Designing a minibinder against a CopG family transcriptional regulator

The target was a CopG family transcriptional regulator from Candidatus Lokiarchaeota archaeon.

Target sequence: MVEKEEETQKKRITVGLDDFDHKVVNKMAINRKLSLSEVVRTIVHQWIEYNPDLLKKNYDIDFKEITDELRQESYEISLDKSLKSFEKEIIKELPEFFELVESISTEDLADHFDVDTRVIKRIMFIHGKEIKKQGLNLKLKNNVIYKEMD

Starting binder sequence: SKLEELIPEVFALEDRVLEIRQTGKIDQKLLEKFEAIAAEYKVVKAEAEEAINNRDEDSEEENVAAFQLWLAQELVDSSLKRLSEVFAWNQ

Structure prediction before any mutation:
Amino acid sequence: MVEKEEETQKKRITVGLDDFDHKVVNKMAINRKLSLSEVVRTIVHQWIEYNPDLLKKNYDIDFKEITDELRQESYEISLDKSLKSFEKEIIKELPEFFELVESISTEDLADHFDVDTRVIKRIMFIHGKEIKKQGLNLKLKNNVIYKEMD
Amino acid sequence: SKLEELIPEVFALEDRVLEIRQTGKIDQKLLEKFEAIAAEYKVVKAEAEEAINNRDEDSEEENVAAFQLWLAQELVDSSLKRLSEVFAWNQ
């Protein structure tokens, strides 16, 4: 499936839990010293992992088809050199962000902007000239982005 | 690159394991193949990381190649993580 720009930058779901479920999840979070989001992510992952037959039988979901979709999405990202509007927005914010921070991992920067790490890597590798147009000299080494003086 | 040569082997293994998960049991031969690929990848990954780090960052061509190499790493990392979870589950 070809993804729209807005959809490819979002990995989050907002859910409402009833009181019983919320209390259970909250107690799990306290017990494990995890965030509520991390607990929910773990529960969803475990349910998917434990129910391959049910997912196929009841929902017609095939894990190979899912992996094929993920591989196709990665291939399309590798070929697409265009500058997306949401990437432009991220790039415009980088000068202000790096006034406060001298270095950051690509994963942490992706978390800051609530995007997939691939978005940050694509910006750094493919759109480095756009970053320089903002007056910023960023380098990427060992998954760490840092400012460098000219 | 060695990483690009390894990708078809990783994907073939993952495809086979995911297919069997719904119809059968994972056998010792698949686990041994997984262990061999994971060991080879450890070396190949280090080589790919060095190539990315040593690129000419002012070269568009080298930056594109580095991004493609990094995407290949991410795909293999993701596949091997899913495989390791499957094999841990089916002990």

Every structure and binding outcome here came from prediction, and none was measured.

1. We began with Leu71Met in the binder's third helix, and the predicted binding verdict was no change. Leucine had rested against the target's Ser78 and Arg118; methionine kept both and also reached Ser74 and Ile77. Touching more residues brought no advantage, so the starting design remained the parent sequence, the best so far.

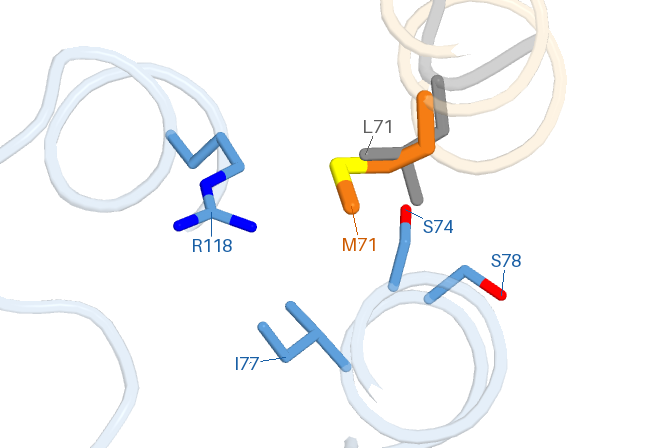
Leu71Met, with the old side chain gray, the new one orange, and target Ser74, Ile77, Ser78 and Arg118 blue. Only one of the repeated predictions is pictured each time, with dashes for its possible hydrogen bonds; some don't hold up in repeat predictions, and the text doesn't count them.

2. For Trp70Ser, the computed binding call was unchanged relative to the parent sequence. Tryptophan had lain against target Thr117, Arg118 and Lys121, whereas serine hydrogen-bonded to Lys121 and touched Phe125. New salt bridges, from binder Asp15 and Glu74 to target Lys64 and Lys121 respectively, may have offset the missing ring. Trp70 stayed.

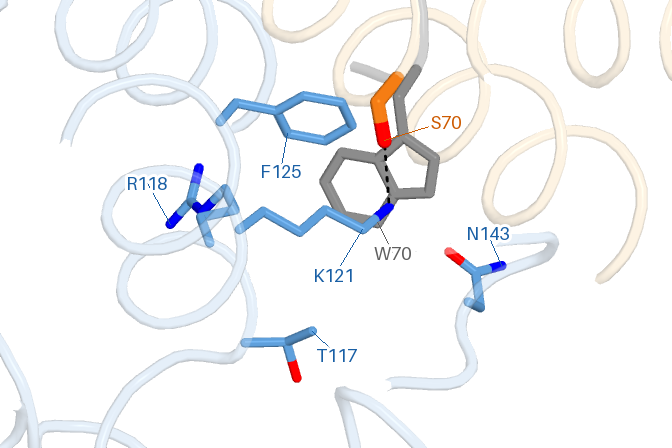
Trp70Ser beside target Thr117, Arg118, Lys121 and Phe125.

3. With Asn53Arg, in the second helix, predicted binding deteriorated. Asparagine had touched target Lys141 and hydrogen-bonded to Asn142, including its backbone. Arginine found no lasting partner, suggesting that this spot suited a short amide better than a long, charged side chain. The edit was dropped.

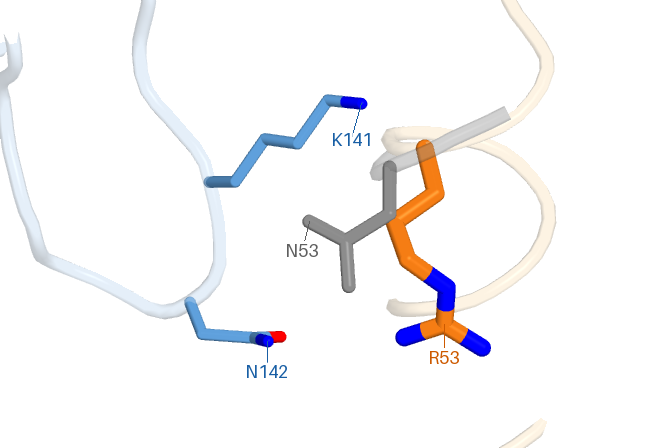
Asn53Arg beside target Lys141 and Asn142.

4. Relative to the parent sequence, Leu75Met in the third helix seemed to leave modelled complex formation unaffected. Leucine had met target Arg71 and Ser74, while methionine met only Ser74. The lost contact apparently mattered little, and the mutant was set aside.

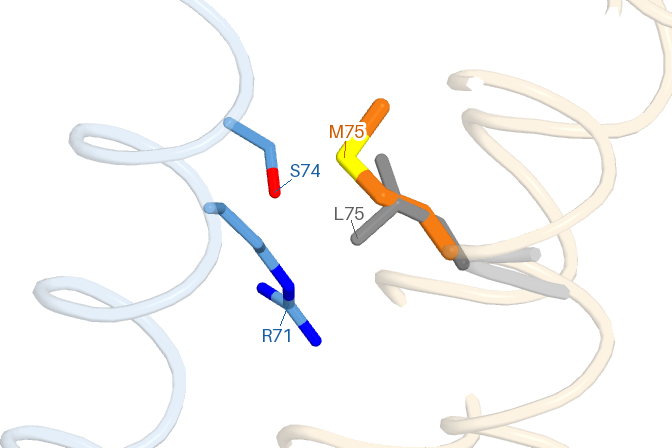
Leu75Met beside target Arg71 and Ser74.

5. The verdict on Ile52Leu, in the second helix, was that predicted binding held steady. Moving the side chain's branch point cost the contact with target Phe125, while binder Asp15 gained a salt bridge to target Lys64, possibly in compensation. Ile52 remained.

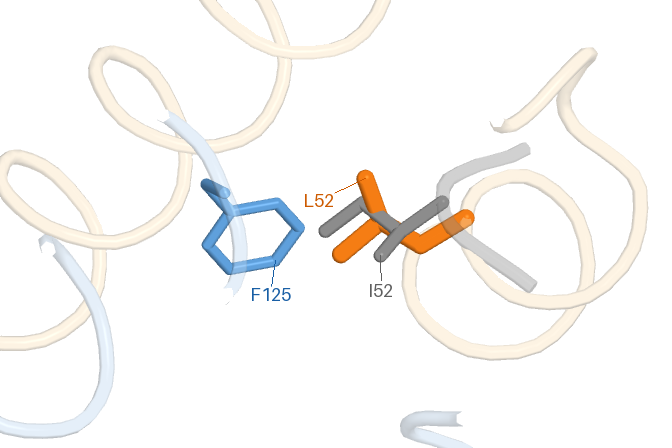
Ile52Leu beside target Phe125.

6. For Arg55Asn, in a binder loop, the computed call was greatly weakened binding. Arginine had leaned on target Phe125, perhaps using a reach that asparagine lacked. The mutant could not be placed reliably on the target, however, so that explanation remained a guess. It was discarded.

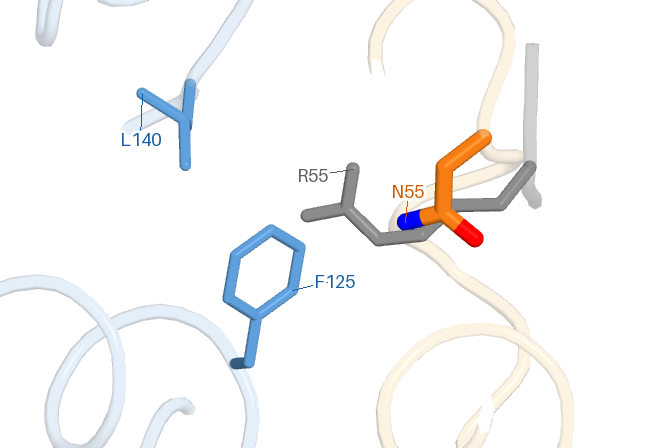
Arg55Asn with target Phe125 and Leu140.

7. With Leu75Trp, predicted binding improved over the parent sequence. Leucine's packing against target Arg71 and Ser74 gave way to contact with Leu70 and a hydrogen bond to Ser74. Farther away, binder Arg21, Gln22 and Ile26 picked up target Phe63, Asp62 and Tyr50 respectively, although some other contacts lapsed. The benefit may therefore have been partly indirect. This mutant became the parent sequence.

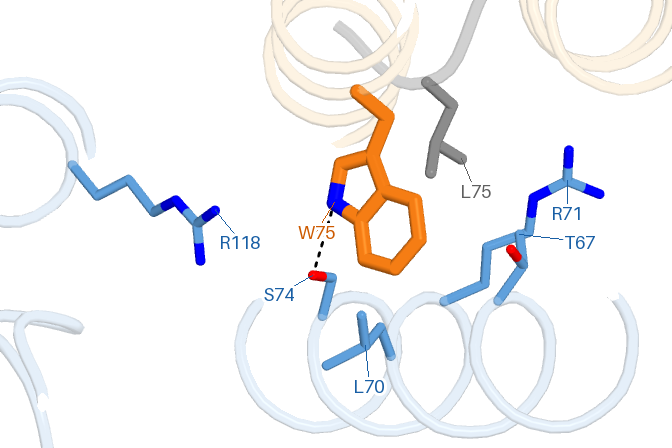
Leu75Trp among target Leu70, Arg71 and Ser74.

8. Relative to that new parent, the loop edit Ile26Leu seemed to make no difference to modelled complex formation. Both side chains rested on target Tyr50, apparently offering its ring a similar hydrophobic surface. The edit was not kept.

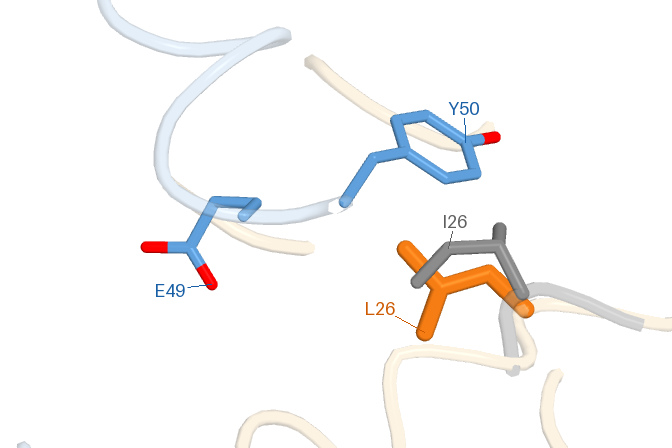
Ile26Leu beside target Glu49 and Tyr50.

9. The predicted verdict on Trp75Ser was a large improvement. Serine gave up tryptophan's contacts with target Leu70 and Ser74 and made no stable ones itself. Next door, binder Glu74 regained packing and a salt bridge with target Arg118, while also nearing the like-charged Asp116. Serine may have let the helix settle differently, but smallness alone could not explain the result, since tryptophan had beaten leucine. Ser75 was carried forward.

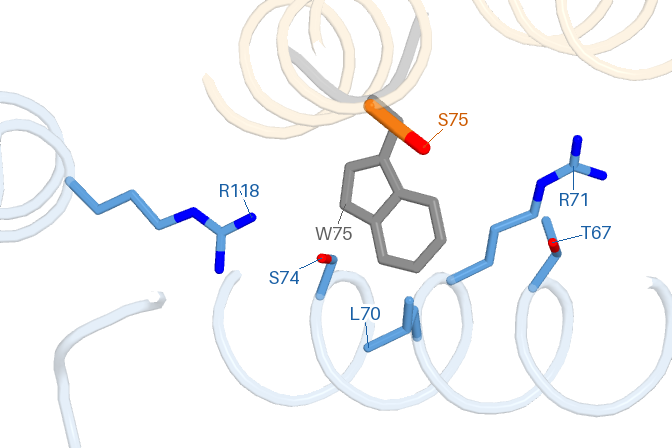
Trp75Ser with target Leu70, Arg71, Ser74 and Arg118.

10. For Asn63Asp, in the third helix, the computed call was weaker binding. Asparagine had only grazed target Phe125; aspartate sat against it, plausibly an uncomfortable place for a negative charge. Binder Leu18 also lost target Phe63, and binder Asn90 lost its packing against target Tyr50. Asn63 stayed.

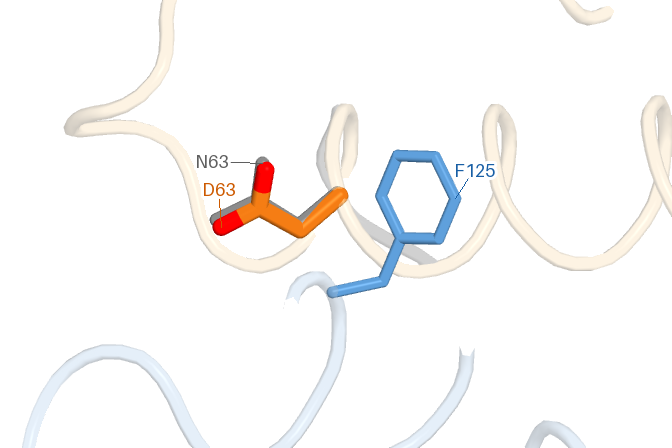
Asn63Asp beside target Phe125.

11. With Gln22Leu, in the first helix, predicted binding deteriorated sharply. Glutamine had contacted target Phe63, whereas leucine met Pro52 in a shifted pose. Binder Ile26 lost target Tyr50, and the salt bridge from binder Glu60 to target Lys81 disappeared. The polar amide may have helped position the whole binder, and it was retained.

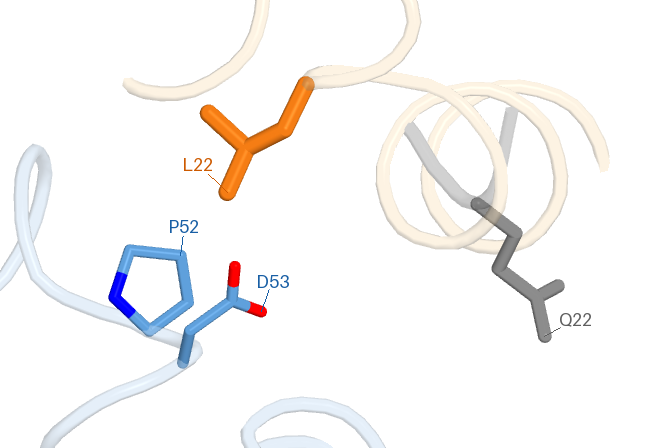
Gln22Leu near target Pro52 and Asp53, with the old binder overlaid on the new pose.

12. Relative to the parent sequence, Ile26Leu, Phe34Tyr and Ser75Leu together seemed to strongly disfavor modelled complex formation. Binder position 26 lost target Tyr50, position 34 in the second helix had no lasting target contact either way, and Leu75 again met target Arg71 and Ser74. Binder Glu60 and Gln68 lost their bonds to target Lys81 and Ser78. Earlier mutants made Leu75 a suspect, but this one could not separate the edits. None was carried forward.

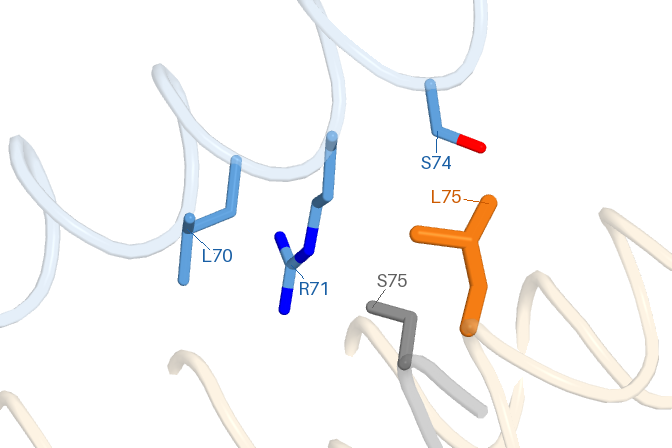
Ser75Leu near target Leu70, Arg71 and Ser74, with the old binder overlaid on the new pose.

13. The verdict on Val86Ala, in the third helix, was steady predicted binding. Valine's packing against target Glu49 and Tyr50 was replaced by a hydrogen bond from alanine's backbone to Tyr50. Binder Arg82 also settled against target Glu49, perhaps making up for the smaller side chain. Val86 remained.

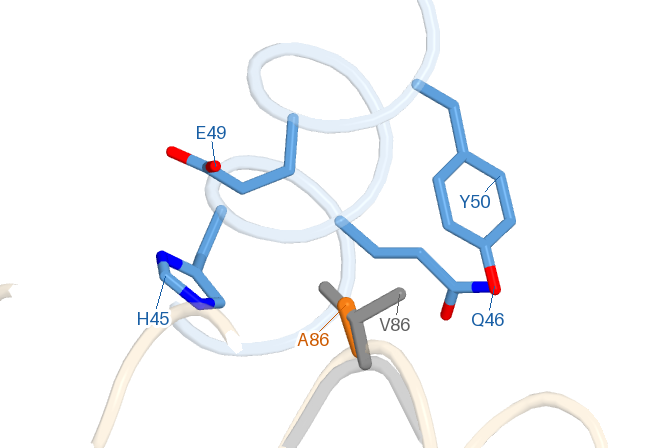
Val86Ala among target His45, Gln46, Glu49 and Tyr50.

14. For Ile26Leu, Leu30Gln and Arg55Trp together, the computed call was improved binding. Leu26 only brushed target Tyr50, and position 30, in the second helix, had no stable target contact before or after. Trp55 kept arginine's contact with target Phe125 and added Leu140, a plausible hydrophobic setting for a broad ring. Binder Asn63 and Val86 also gained packing against target Phe125 and Gln46 respectively. No single edit could take the credit, and all three entered the parent sequence.

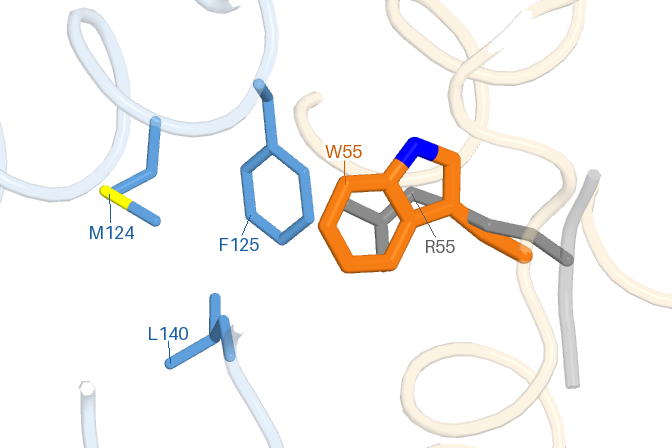
Arg55Trp among target Met124, Phe125 and Leu140.

15. With Glu14Leu, Leu18Arg and Glu85Pro, predicted binding deteriorated greatly. In the first helix, Leu14 gave up a salt bridge to target Arg71 and merely grazed Thr67, while Arg18 traded packing against target Phe63 and Lys64 for a hydrogen bond to Thr67. Pro85 lost faint contacts with target His45 and Gln46 and, lacking a backbone amide hydrogen, may have disturbed the third helix. Any of these could have contributed, and all were dropped.

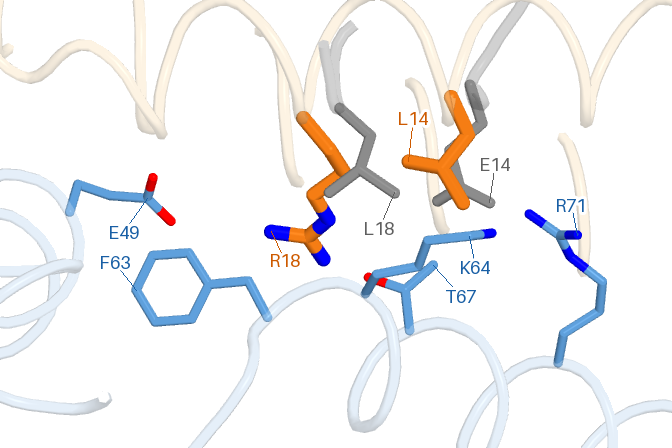
Leu18Arg and Glu14Leu with target Phe63, Lys64, Thr67 and Arg71.

16. Relative to the parent sequence, Leu71Asn seemed to disfavor modelled complex formation. Leucine's packing against target Ser74 and Arg118 became just a hydrogen bond to Ser74, and binder Glu74 lost its salt bridge to target Arg118. Since methionine had been tolerated earlier, the position probably needed a nonpolar side chain long enough to reach that arginine. Leu71 stayed.

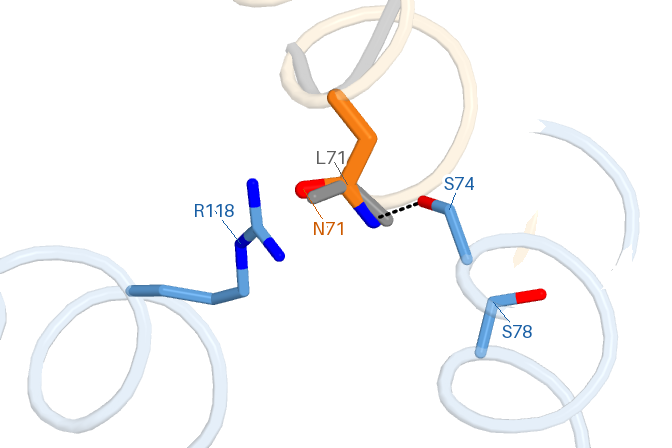
Leu71Asn among target Ser74, Ser78 and Arg118.

17. The predicted verdict on Arg21Val, in the first helix, was worse binding. Arginine had formed a salt bridge with target Glu49 while lying against Phe63. Valine touched both but could not pair with the charge, which probably explained the decline; binder Gln22 also lost its hydrogen bond to target Asp62. The edit was not kept.

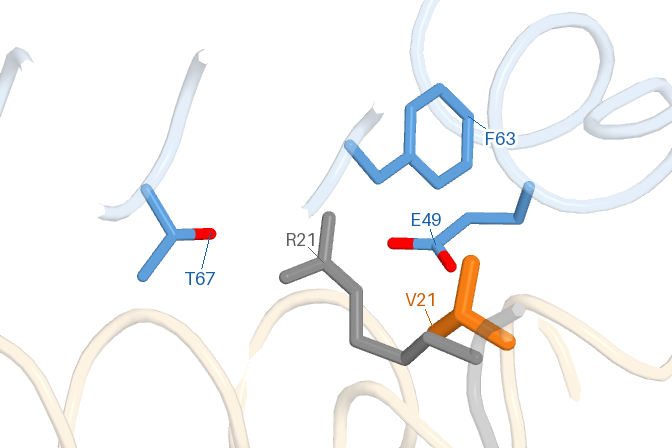
Arg21Val among target Glu49, Phe63 and Thr67.

The best design overall was mutant 14, which differed from the start by Ile26Leu, Leu30Gln, Arg55Trp and Leu75Ser. Its predicted binding was far better than the starting design's, and its interface was modelled with confidence.

Final binder sequence: SKLEELIPEVFALEDRVLEIRQTGKLDQKQLEKFEAIAAEYKVVKAEAEEAINNWDEDSEEENVAAFQLWLAQESVDSSLKRLSEVFAWNQ

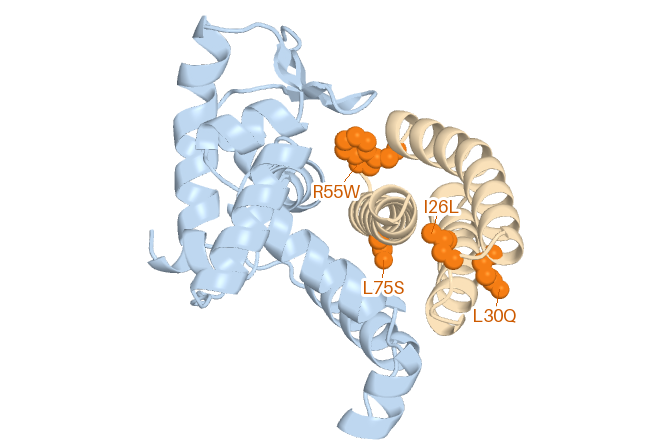
The final complex, with the target pale blue, the binder pale orange, and side chains that differ from the start as orange spheres.

So what did this target want? On the binder's first helix, the predictions favored a positive Arg21 opposite target Glu49 and a polar Gln22 beside Asp62 and Phe63. The best model also paired acidic Glu14 and Asp15 with target Arg71, and hydrophobic Leu18 with target Phe63, though none of those three was edited alone.

Around target Phe125, the predictions favored a large side chain at binder position 55, tryptophan in the best design, and a neutral Asn63, with binder Asn53 hydrogen-bonding to target Asn142. On the third helix, they favored leucine or methionine at 71, the Glu74 salt bridge to target Arg118, and serine at 75. The binder's aromatic Phe67 and Trp89 made broad contacts, around target Phe125 and Met28 respectively, but were never varied.

The predictions argued against a short side chain at binder position 55, arginine at 53, a negative charge at 63, a small polar residue at 71, and aliphatic replacements at 21 or 22. Nor did they reward contact for its own sake: the best residue tried at 75 had no lasting contact with the target at all.